# Side-chain requirements of an antibody Fv against a bacterial cyclophilin-like domain

The surface covered by this antibody Fv, on a bacterial cyclophilin-like domain-containing protein, is built from strands, loops and a small helical element. It mixes charged side chains with aromatic rings and prolines.

Target sequence: MDIRVTLDGRAVEADVNDSPAARDLATLLPLTLELRDFDGTERIGYPPRELTTEGAPAPVAARVGDIAYYVPWGNLALFHRDGPSASADLLVLGHIDAAPDRLAGAGRITIEAAS

Starting Fv: VH: EVQLVQSGPELKKPGASVKVSCKASGYTFTSDFMNWVRQAPGQGLEWMGWIDTLSGETTYADDFKGRFVFSLDTSVSTAYLQISSLKAEDTAVYYCERFDEPRNWGQGTLVTVSS VL: DIQVTQSPSSLSASVGDRVTITCITSTDIINRLNWYQQKPGKVPKLLISGADRLQPGVPSRFSGSGSGTDFTLTISSLQPEDVATYYCLQSYNKPMTFGQGTKVEIK

Predicted structure:
């Protein structure tokens, strides 16, 4: 699925996968989230509702640039450092192709469908 | 330079209230979470909860639901901990902690509750 | 709530000794474990985040390991300035929980 993402109003290359949670996120677009840092590892924002965890593919480790949904806290996460190992509670939804410093400093993300 | 400066020590009687302040400087106050941590005399650290400095949303550990209230005044970059109906067992040092990397801690506020 | 059991509760060792402190969690927390040092009369200080990532300025004799439920902080060669109480904290789920602490002393 093709998306259009901005960080602090500036476009970045990004994509989302075909997972059920990524498709669920797509139903919320256009989405604007204000971001704050979690433990110096990821920028987080809270979607307007929880995303589905049903039918999730095999978990993968989160890497710098990944967009994920962290089930225990109910947040979207933008990793500016490599994140945790694979877990069923961390649903990788896509990837943002931006430098770690851009990710770490991001105060706002917008996500839109690319029609 | 990041600093968290807490209000001075408090001596209170049982049943009174206290409001501890934590004034932040050297960073954007709304960029991360503020933890509150308690340490009773001679005891370990206890996570009391946190406040999202962007939204004002709070999470409390079970033992701190009720008489303990976190709040903010973002116009002066200050987080607050209010404790009502003070009990002798509330005697402790209370810390604020910026939940980011690097970690920043307030110097602690000793609250003493005695008859 | 996730239980975090830290051991030992205290230890005495000689300068130069290898010191090992463990934290065991009641559920798999991946690598969401942090280690703090609190020297007598001081505020706590983060040593290690994400189970094994050493913080800037922390001496290389400190290391962390583990994943899942079993985590270890190691001091390869204990120094006098390492006298402190050490705490682990899980940040995997709310509420966050500290271990009970390990007091390290010099013989």
């Amino acid at each position: 699925m093709d998306i259009r993402v901005t960080l602090d109003g500036r476009a970045v290359e990004a994509d989302v996968n075909d997972s059920p949670a990524a498709r669920d996120l797509a139903t919320l677009l256009p989405l604007t989230l204000e971001l704050r840092d979690f433990d110096g590892t990821e920028r987080i924002g809270y979607p307007p509702r929880e995303l589905t965890t049903e039918g999730a593919p095999a978990p993968v480790a989160a890497r710098v640039g990944d967009i994920a949904y962290y089930v225990p806290w109910g947040n979207l996460a933008l990793f500016h450092r490599d994140g945790p190992s694979a877990s069923a509670d961390l649903l990788v939804l896509g990837h943002i192709d931006a430098a770690p410093d851009r990710l770490a400093g991001a105060g706002r993300i917008t996500i839109e469908a690319a029609s | 330079e990041v600093q968290l400066v807490q209000s001075g020590p408090e001596l209170k009687k049982p049943g009174a209230s206290v409001k501890v302040s934590c004034k932040a400087s050297g960073y954007t106050f709304t960029s991360d979470f503020m933890n509150w941590v308690r340490q009773a005399p001679g005891q370990g650290l206890e996570w009391m909860g946190w406040i999202d400095t962007l939204s004002g949303e709070t999470t409390y550990a079970d033992d701190f639901k009720g008489r303990f209230v976190f709040s903010l005044d973002t116009s002066v970059s200050t987080a607050y901990l209010q404790i009502s109906s003070l009990k002798a067992e509330d005697t402790a040092v209370y810390y604020c902690e910026r939940f980011d990397e690097p970690r920043n801690w307030g110097q602690g506020t000793l609250v003493t509750v005695s008859s | 709530d996730i239980q975090v059991t830290q051991s030992p509760s205290s230890l005495s060792a000689s300068v130069g000794d290898r010191v090992t402190i463990t934290c065991i969690t009641s559920t798999d927390i991946i690598n969401r474990l942090n280690w703090y040092q609190q020297k007598p009369g001081k505020v706590p200080k983060l040593l290690i985040s994400g189970a094994d990532r050493l913080q800037p300025g922390v001496p290389s004799r400190f290391s962390g390991s583990g994943s899942g439920t079993d985590f270890t902080l190691t001091i390869s060669s204990l120094q006098p300035e390492d006298v402190a109480t050490y705490y682990c904290l899980q940040s995997y789920n709310k509420p966050m929980t500290f271990g009970q602490g390990t007091k390290v002393e010099i013989k």

Numbering runs sequentially along each chain rather than following an antibody scheme. Binder residues are labelled heavy or light, and all others belong to the target. At the outset, the heavy chain lies over the target's Glu34 to Asp39 stretch, the light chain covers Glu42, Tyr70, Pro72 and the loop around Pro84, and both reach Trp73.

Every structure and change in binding described here is computed, not measured. Each variant is made from, and compared with, the best design so far, called the parent.

## 1. Light Asn31Tyr

Light Asn31Tyr renders the binder far less potent in the prediction. This CDR-L1 asparagine rests against target Pro84. Tyrosine keeps that contact and adds hydrogen bonds to Thr41 and Glu42, while light Ile30 leaves Ser85. The added bonds do not explain the loss, though the ring may be costly to accommodate. The starting design remains the parent.

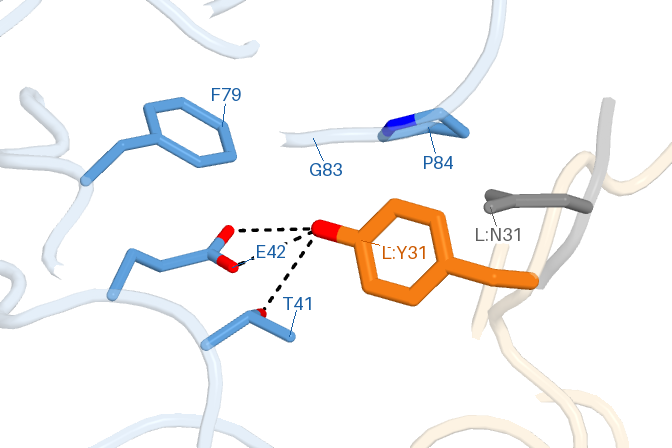
Light Asn31Tyr near target Thr41, Glu42 and Pro84, with the old side chain in gray, the new one in orange and target residues in blue. Only one of the repeated predictions is pictured each time, with dashes for its possible hydrogen bonds; the discussion ignores those that don't recur across predictions.

## 2. Light Arg32Leu + light Tyr92Thr

Predicted binding by the light Arg32Leu + light Tyr92Thr variant trails the parent's by a wide margin. In the parent, light Arg32 forms a salt bridge with Glu42 and leans on Tyr70. Light Tyr92, in CDR-L3, lies against Tyr70, Pro72 and Asp89, hydrogen-bonding to Asp89 and, through backbone, to Tyr70 and Trp73. The variant cannot be placed reliably on the target, and neither swap can be singled out. Both are dropped.

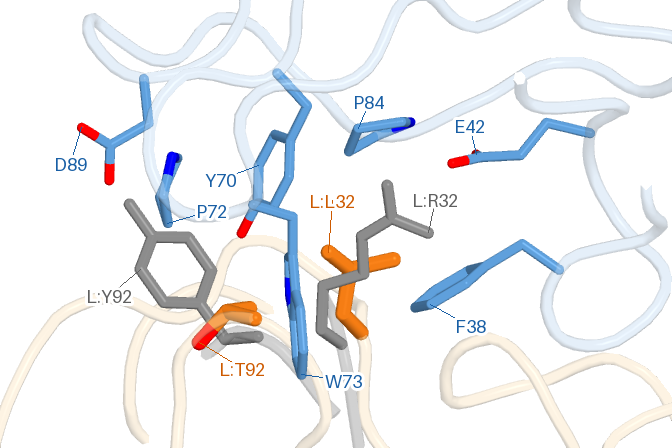
Light Arg32Leu + light Tyr92Thr with target Glu42, Tyr70, Pro72, Trp73 and Asp89.

## 3. Light Ile30Phe

With light Ile30Phe, modelled binding comes out much weaker than the parent's. The CDR-L1 isoleucine sits against target Pro84, Ser85 and Ser87. Phenylalanine misses Ser85, light Asn31 loses Pro84, and heavy Leu54 loses Arg36. A rigid ring apparently fits this loop less well than a compact branched chain, and the swap is discarded.

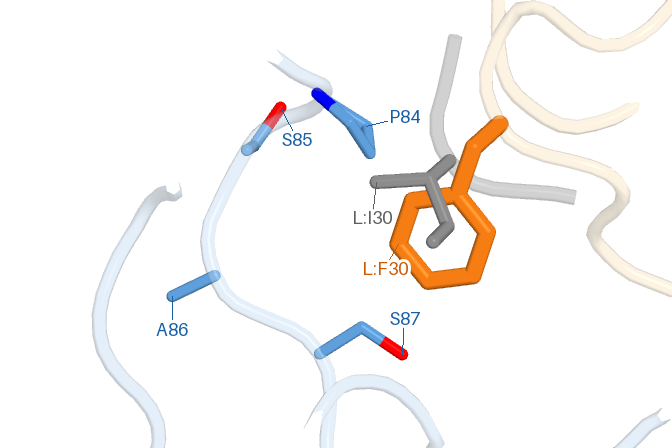
Light Ile30Phe beside the target loop from Pro84 to Ser87.

## 4. Light Lys94Val

Incorporating light Lys94Val is expected to reduce affinity. Both side chains touch target Trp73 from CDR-L3, but with valine, light Tyr92 no longer packs against Asp89, light Asn93 leaves Pro72 and light Ile30 leaves Ser85. Lysine's flexible chain may lie along the indole with less disturbance to its neighbours. Lysine stays.

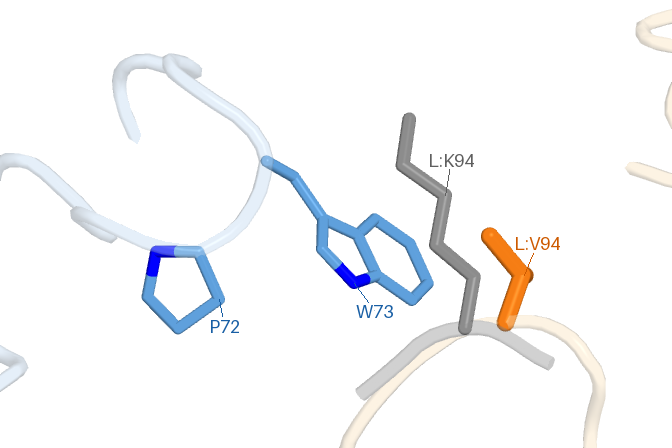
Light Lys94Val with target Pro72 and Trp73.

## 5. Heavy Asp52Thr

The computed consequence of heavy Asp52Thr is weakened binding. This CDR-H2 aspartate forms a salt bridge with target Arg36, whereas threonine finds no lasting partner, and heavy Leu54 slips off Glu34 and Arg36. CDR-H3 gains contacts with Arg36 and Asp39, but these seem not to replace the charge pair. The parent is unchanged.

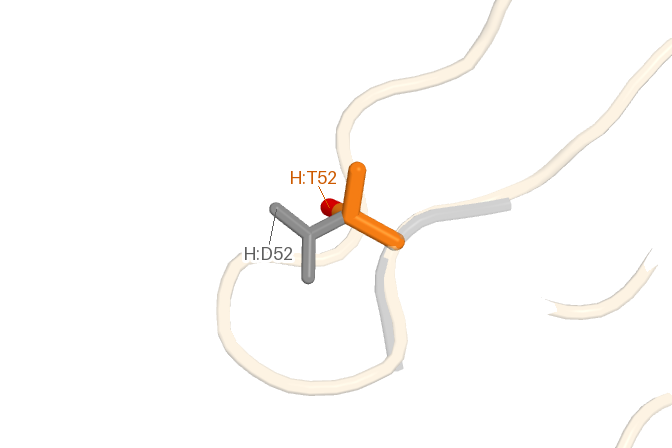
Heavy Asp52Thr, with the parent laid onto the new pose and no target residue near enough to draw.

## 6. Heavy Phe99Arg + light Lys94Leu

Heavy Phe99Arg + light Lys94Leu renders the binder less potent, as modelled. Heavy Phe99, in CDR-H3, lies against Phe38 and Asp39 and shares a backbone hydrogen bond with the latter. Arginine exchanges these contacts for a salt bridge to Asp39. Light Leu94 still touches Trp73, but light Asn93 loses Pro72, as it does with valine. Either swap could be responsible, and neither is kept.

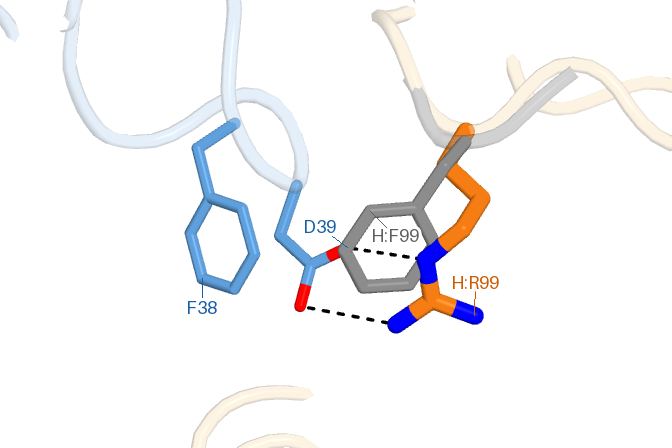
Heavy Phe99Arg with target Phe38 and Asp39.

## 7. Light Arg32Thr + light Lys94Asp

Binding by the light Arg32Thr + light Lys94Asp variant is predicted to fall far short of the parent's. The pair removes the arginine that meets Glu42 and Tyr70 and replaces the lysine on Trp73 with a short acid. No dependable binding pose emerges. The shift toward negative charge may suit this acid-rich site poorly, but the two effects cannot be separated. Both swaps are set aside.

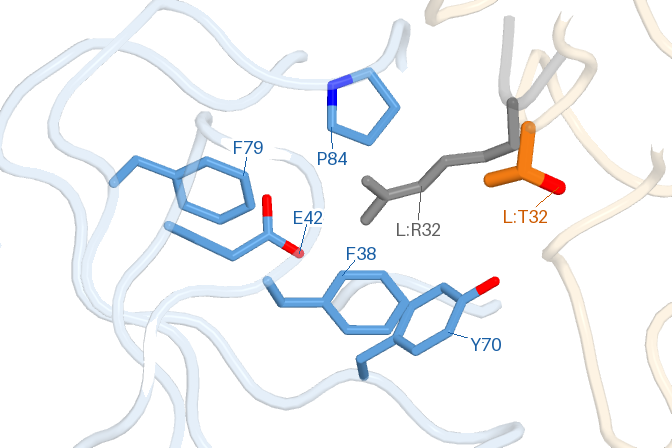
Light Arg32Thr with target Phe38, Glu42 and Tyr70.

## 8. Light Arg32Tyr

With light Arg32Tyr, computed binding comes out weaker than the parent's. Tyrosine keeps the Tyr70 contact and adds Phe38 and Pro84, while light Arg53 gains a hydrogen bond to Thr41. The salt bridge to Glu42 is gone, however, which suggests that charge pairing is worth more here than extra packing. Arginine is retained.

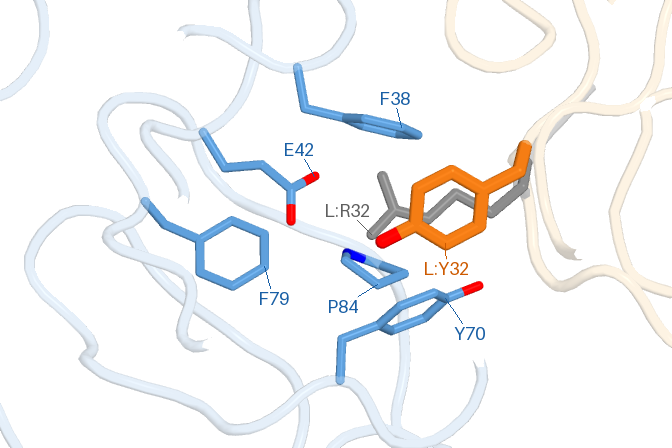
Light Arg32Tyr among target Phe38, Glu42, Tyr70 and Pro84.

## 9. Heavy Asp52Ser

Incorporating heavy Asp52Ser is predicted to lower affinity. Like threonine, serine makes no stable contact in place of the salt bridge to Arg36. Heavy Leu54 again loses Arg36, and light Arg53 stops packing against Arg81. Two small hydroxyl residues give the same result, pointing to a need for the carboxylate, so aspartate stays.

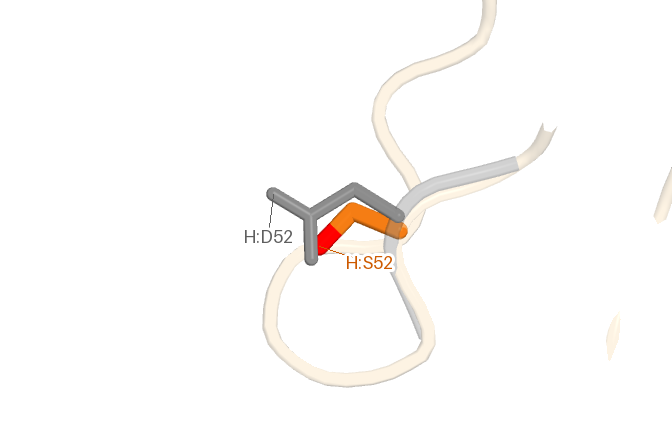
Heavy Asp52Ser, with the parent superimposed on the new pose and no target residue within drawing range.

## 10. Heavy Arg103Lys + light Asn93Met

The modelled consequence of heavy Arg103Lys + light Asn93Met is essentially preserved binding. Lysine maintains the CDR-H3 salt bridge to Asp39, and methionine takes over asparagine's contact with Pro72. Both positions seem to tolerate a side chain that does the same job, although offsetting effects cannot be excluded. The parent stands.

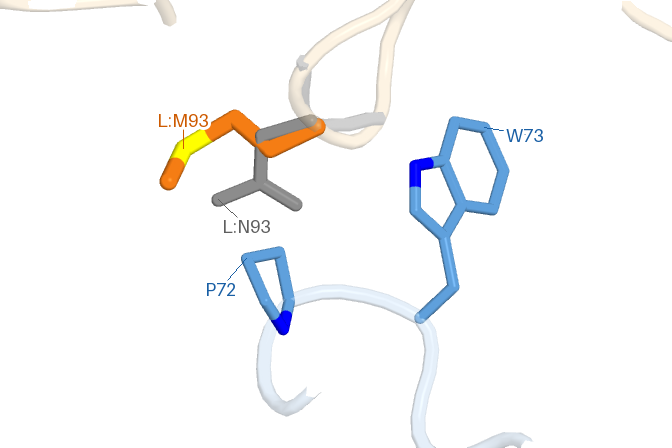
Light Asn93Met with target Pro72 and Trp73.

## 11. Light Arg32Leu

Light Arg32Leu alone is predicted to render the binder less potent. Leucine still touches Tyr70 but cannot pair with Glu42, again implicating the lost charge. The decline is milder than in variant 2, so light Tyr92Thr probably adds damage of its own there. The swap is not adopted.

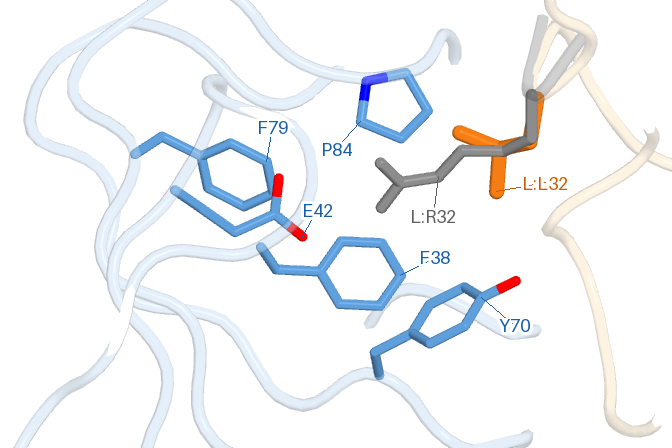
Light Arg32Leu with target Phe38, Glu42 and Tyr70.

## 12. Heavy Phe99Arg

Computed binding by the heavy Phe99Arg variant resembles the parent's. The salt bridge to Asp39 appears to balance the lost packing on Phe38 and the lost backbone bond. Light Ile30 leaves Ser85 here too, so that contact is probably minor. By inference, light Lys94Leu is the likelier cause of the decline in variant 6. Phenylalanine is kept.

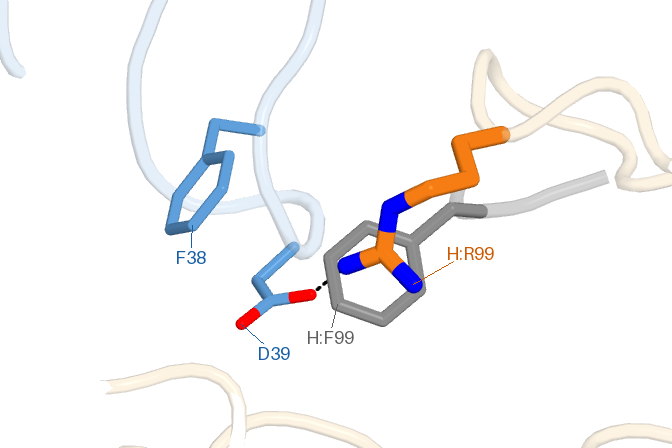
Heavy Phe99Arg, as a single swap, beside target Phe38 and Asp39.

## 13. Heavy Asp100Tyr + light Lys94Arg

With heavy Asp100Tyr + light Lys94Arg, predicted binding comes out stronger than the parent's. Heavy Asp100, in CDR-H3, holds a negative charge close to target Asp37. Tyrosine keeps the contact without the like charge, and neighbouring heavy Glu101 now reaches Gly40. Light Arg94 still lies on Trp73 and adds a hydrogen bond to its backbone. Either change could account for the gain, and both pass into the new parent.

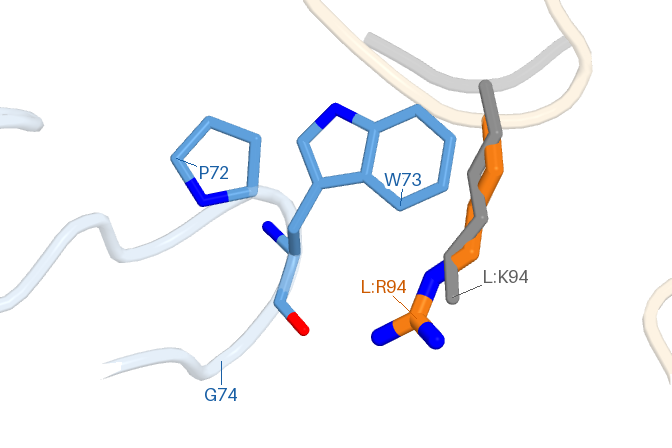
Light Lys94Arg with target Pro72, Trp73 and Gly74.

## 14. Light Arg94Lys

Incorporating light Arg94Lys is expected to boost affinity further. The restored lysine packs against Trp73 without arginine's hydrogen bond, so the contacts leave the gain unexplained. The reversion does isolate heavy Asp100Tyr, now the only difference from the start, as the source of the earlier improvement, plausibly through relief of repulsion with Asp37. This variant becomes the parent.

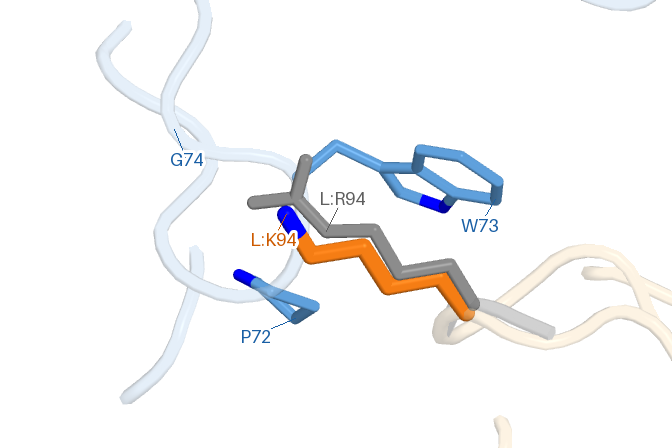
Light Arg94Lys with target Pro72, Trp73 and Gly74.

## 15. Heavy Phe33Leu

The predicted consequence of heavy Phe33Leu is greatly weakened binding. In the current parent, this CDR-H1 ring lies against Arg36, Ile44 and Tyr46, whereas leucine only grazes Arg36 and Tyr46. Heavy Glu101 also loses Gly40 and its backbone hydrogen bond to Asp37, and light Ser91 leaves Phe38. The broad aromatic face probably fills a space that leucine cannot, and it is retained.

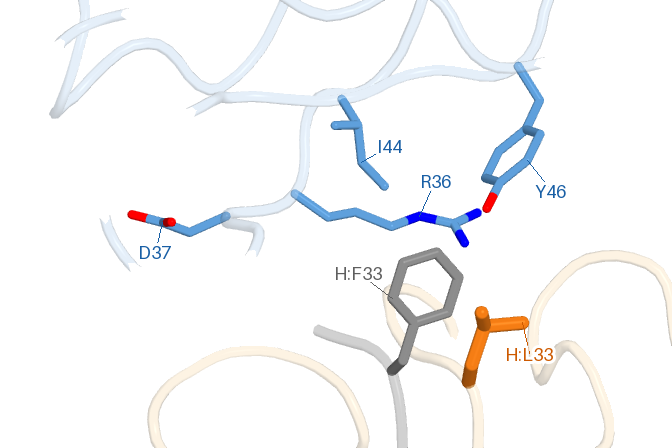
Heavy Phe33Leu with target Arg36, Ile44 and Tyr46.

## 16. Heavy Asp32Asn

Heavy Asp32Asn renders the binder much less potent in the model. Either residue merely brushes Arg36 and Asp37, so direct contacts offer no explanation. Elsewhere, hydrogen bonds from heavy Glu101 to Asp37 and from light Asn34 to Asp39 disappear, as does the contact of light Ser91 with Phe38. This CDR-H1 aspartate may help position the surrounding loops, and it stays.

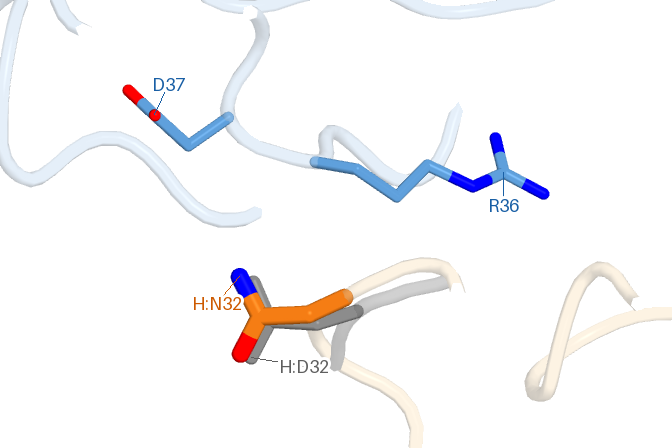
Heavy Asp32Asn near target Arg36 and Asp37.

## 17. Light Ile30Phe

On the parent carrying heavy Tyr100, modelled binding by the light Ile30Phe variant trails that of the parent. Isoleucine here touches only Pro84. Phenylalanine adds Ser87, but light Asn31 again loses Pro84. The penalty is smaller than in variant 3, yet both results suggest that the ring unsettles CDR-L1. The swap is dropped.

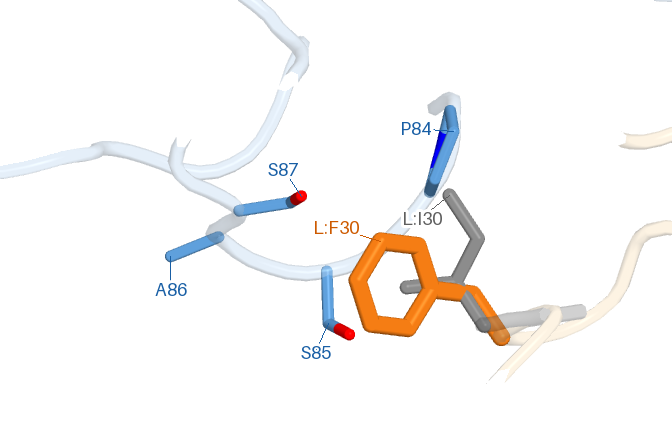
Light Ile30Phe against target Pro84, Ser85 and Ser87.

## 18. Light Arg32Tyr

With light Arg32Tyr on this same parent, predicted binding comes out weaker. Tyrosine preserves arginine's contacts with Phe38 and Tyr70, adds Pro84 and hydrogen-bonds to Glu42, while light Arg53 bonds to Thr41. Even so, a neutral hydrogen bond appears to be an inadequate substitute for the salt bridge, and arginine remains.

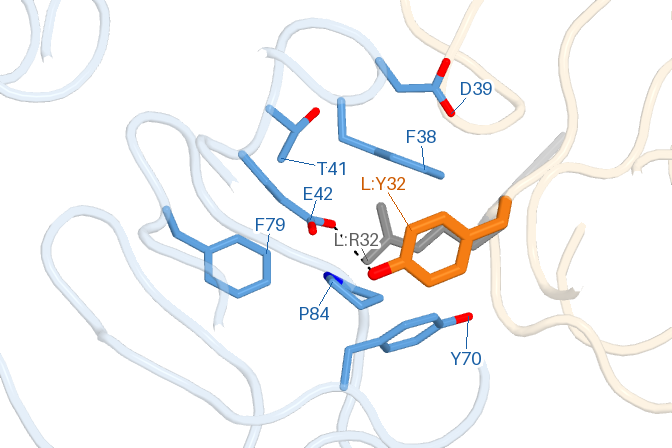
Light Arg32Tyr with target Phe38, Thr41, Glu42, Tyr70 and Pro84.

## The final design and what the target favors

The best design overall is variant 14, which differs from the start only by heavy Asp100Tyr. It is predicted to bind far better than the starting Fv, and its interface is modelled with confidence.

Final Fv: VH: EVQLVQSGPELKKPGASVKVSCKASGYTFTSDFMNWVRQAPGQGLEWMGWIDTLSGETTYADDFKGRFVFSLDTSVSTAYLQISSLKAEDTAVYYCERFYEPRNWGQGTLVTVSS VL: DIQVTQSPSSLSASVGDRVTITCITSTDIINRLNWYQQKPGKVPKLLISGADRLQPGVPSRFSGSGSGTDFTLTISSLQPEDVATYYCLQSYNKPMTFGQGTKVEIK

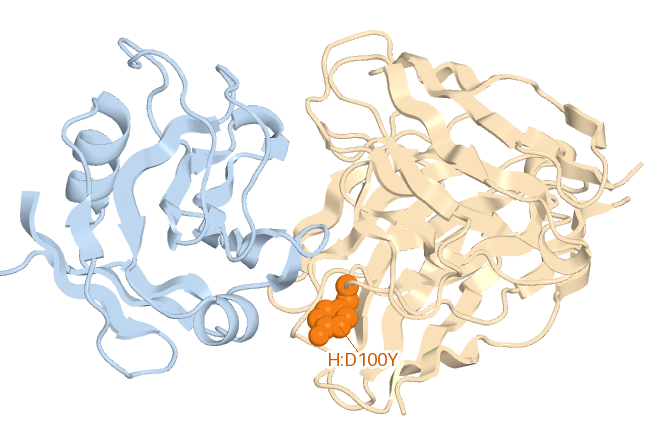
The final complex, with the target in pale blue, the binder in pale orange and the heavy Asp100Tyr side chain as orange spheres.

The predictions favor matching the target's charges: an aspartate at heavy 52 for Arg36, an arginine at light 32 for Glu42, and an uncharged tyrosine rather than an acid at heavy 100, beside Asp37. Heavy 103 pairs with Asp39 as arginine or, in the one double swap tested, lysine.

They also favor aromatic rings in particular places: phenylalanine at heavy 33 against Arg36, Ile44 and Tyr46, and probably tyrosine at light 92 against Tyr70, Pro72 and Asp89. Around target Trp73, lysine is the preferred residue tried at light 94, while heavy Trp47, heavy Trp50 and light Met96 supply contacts that remain untested. Heavy 99 and light 93 appear more forgiving.

The changes to avoid, on these predictions, are bulky rings at light 30 and 31 beside Pro84, neutral replacements for heavy Asp52 or light Arg32, and a smaller side chain at heavy 33. Heavy Asp32 is also best kept, although it scarcely reaches the target. Added contacts alone are a poor guide to predicted affinity on this surface, where charge and fit appear to matter more.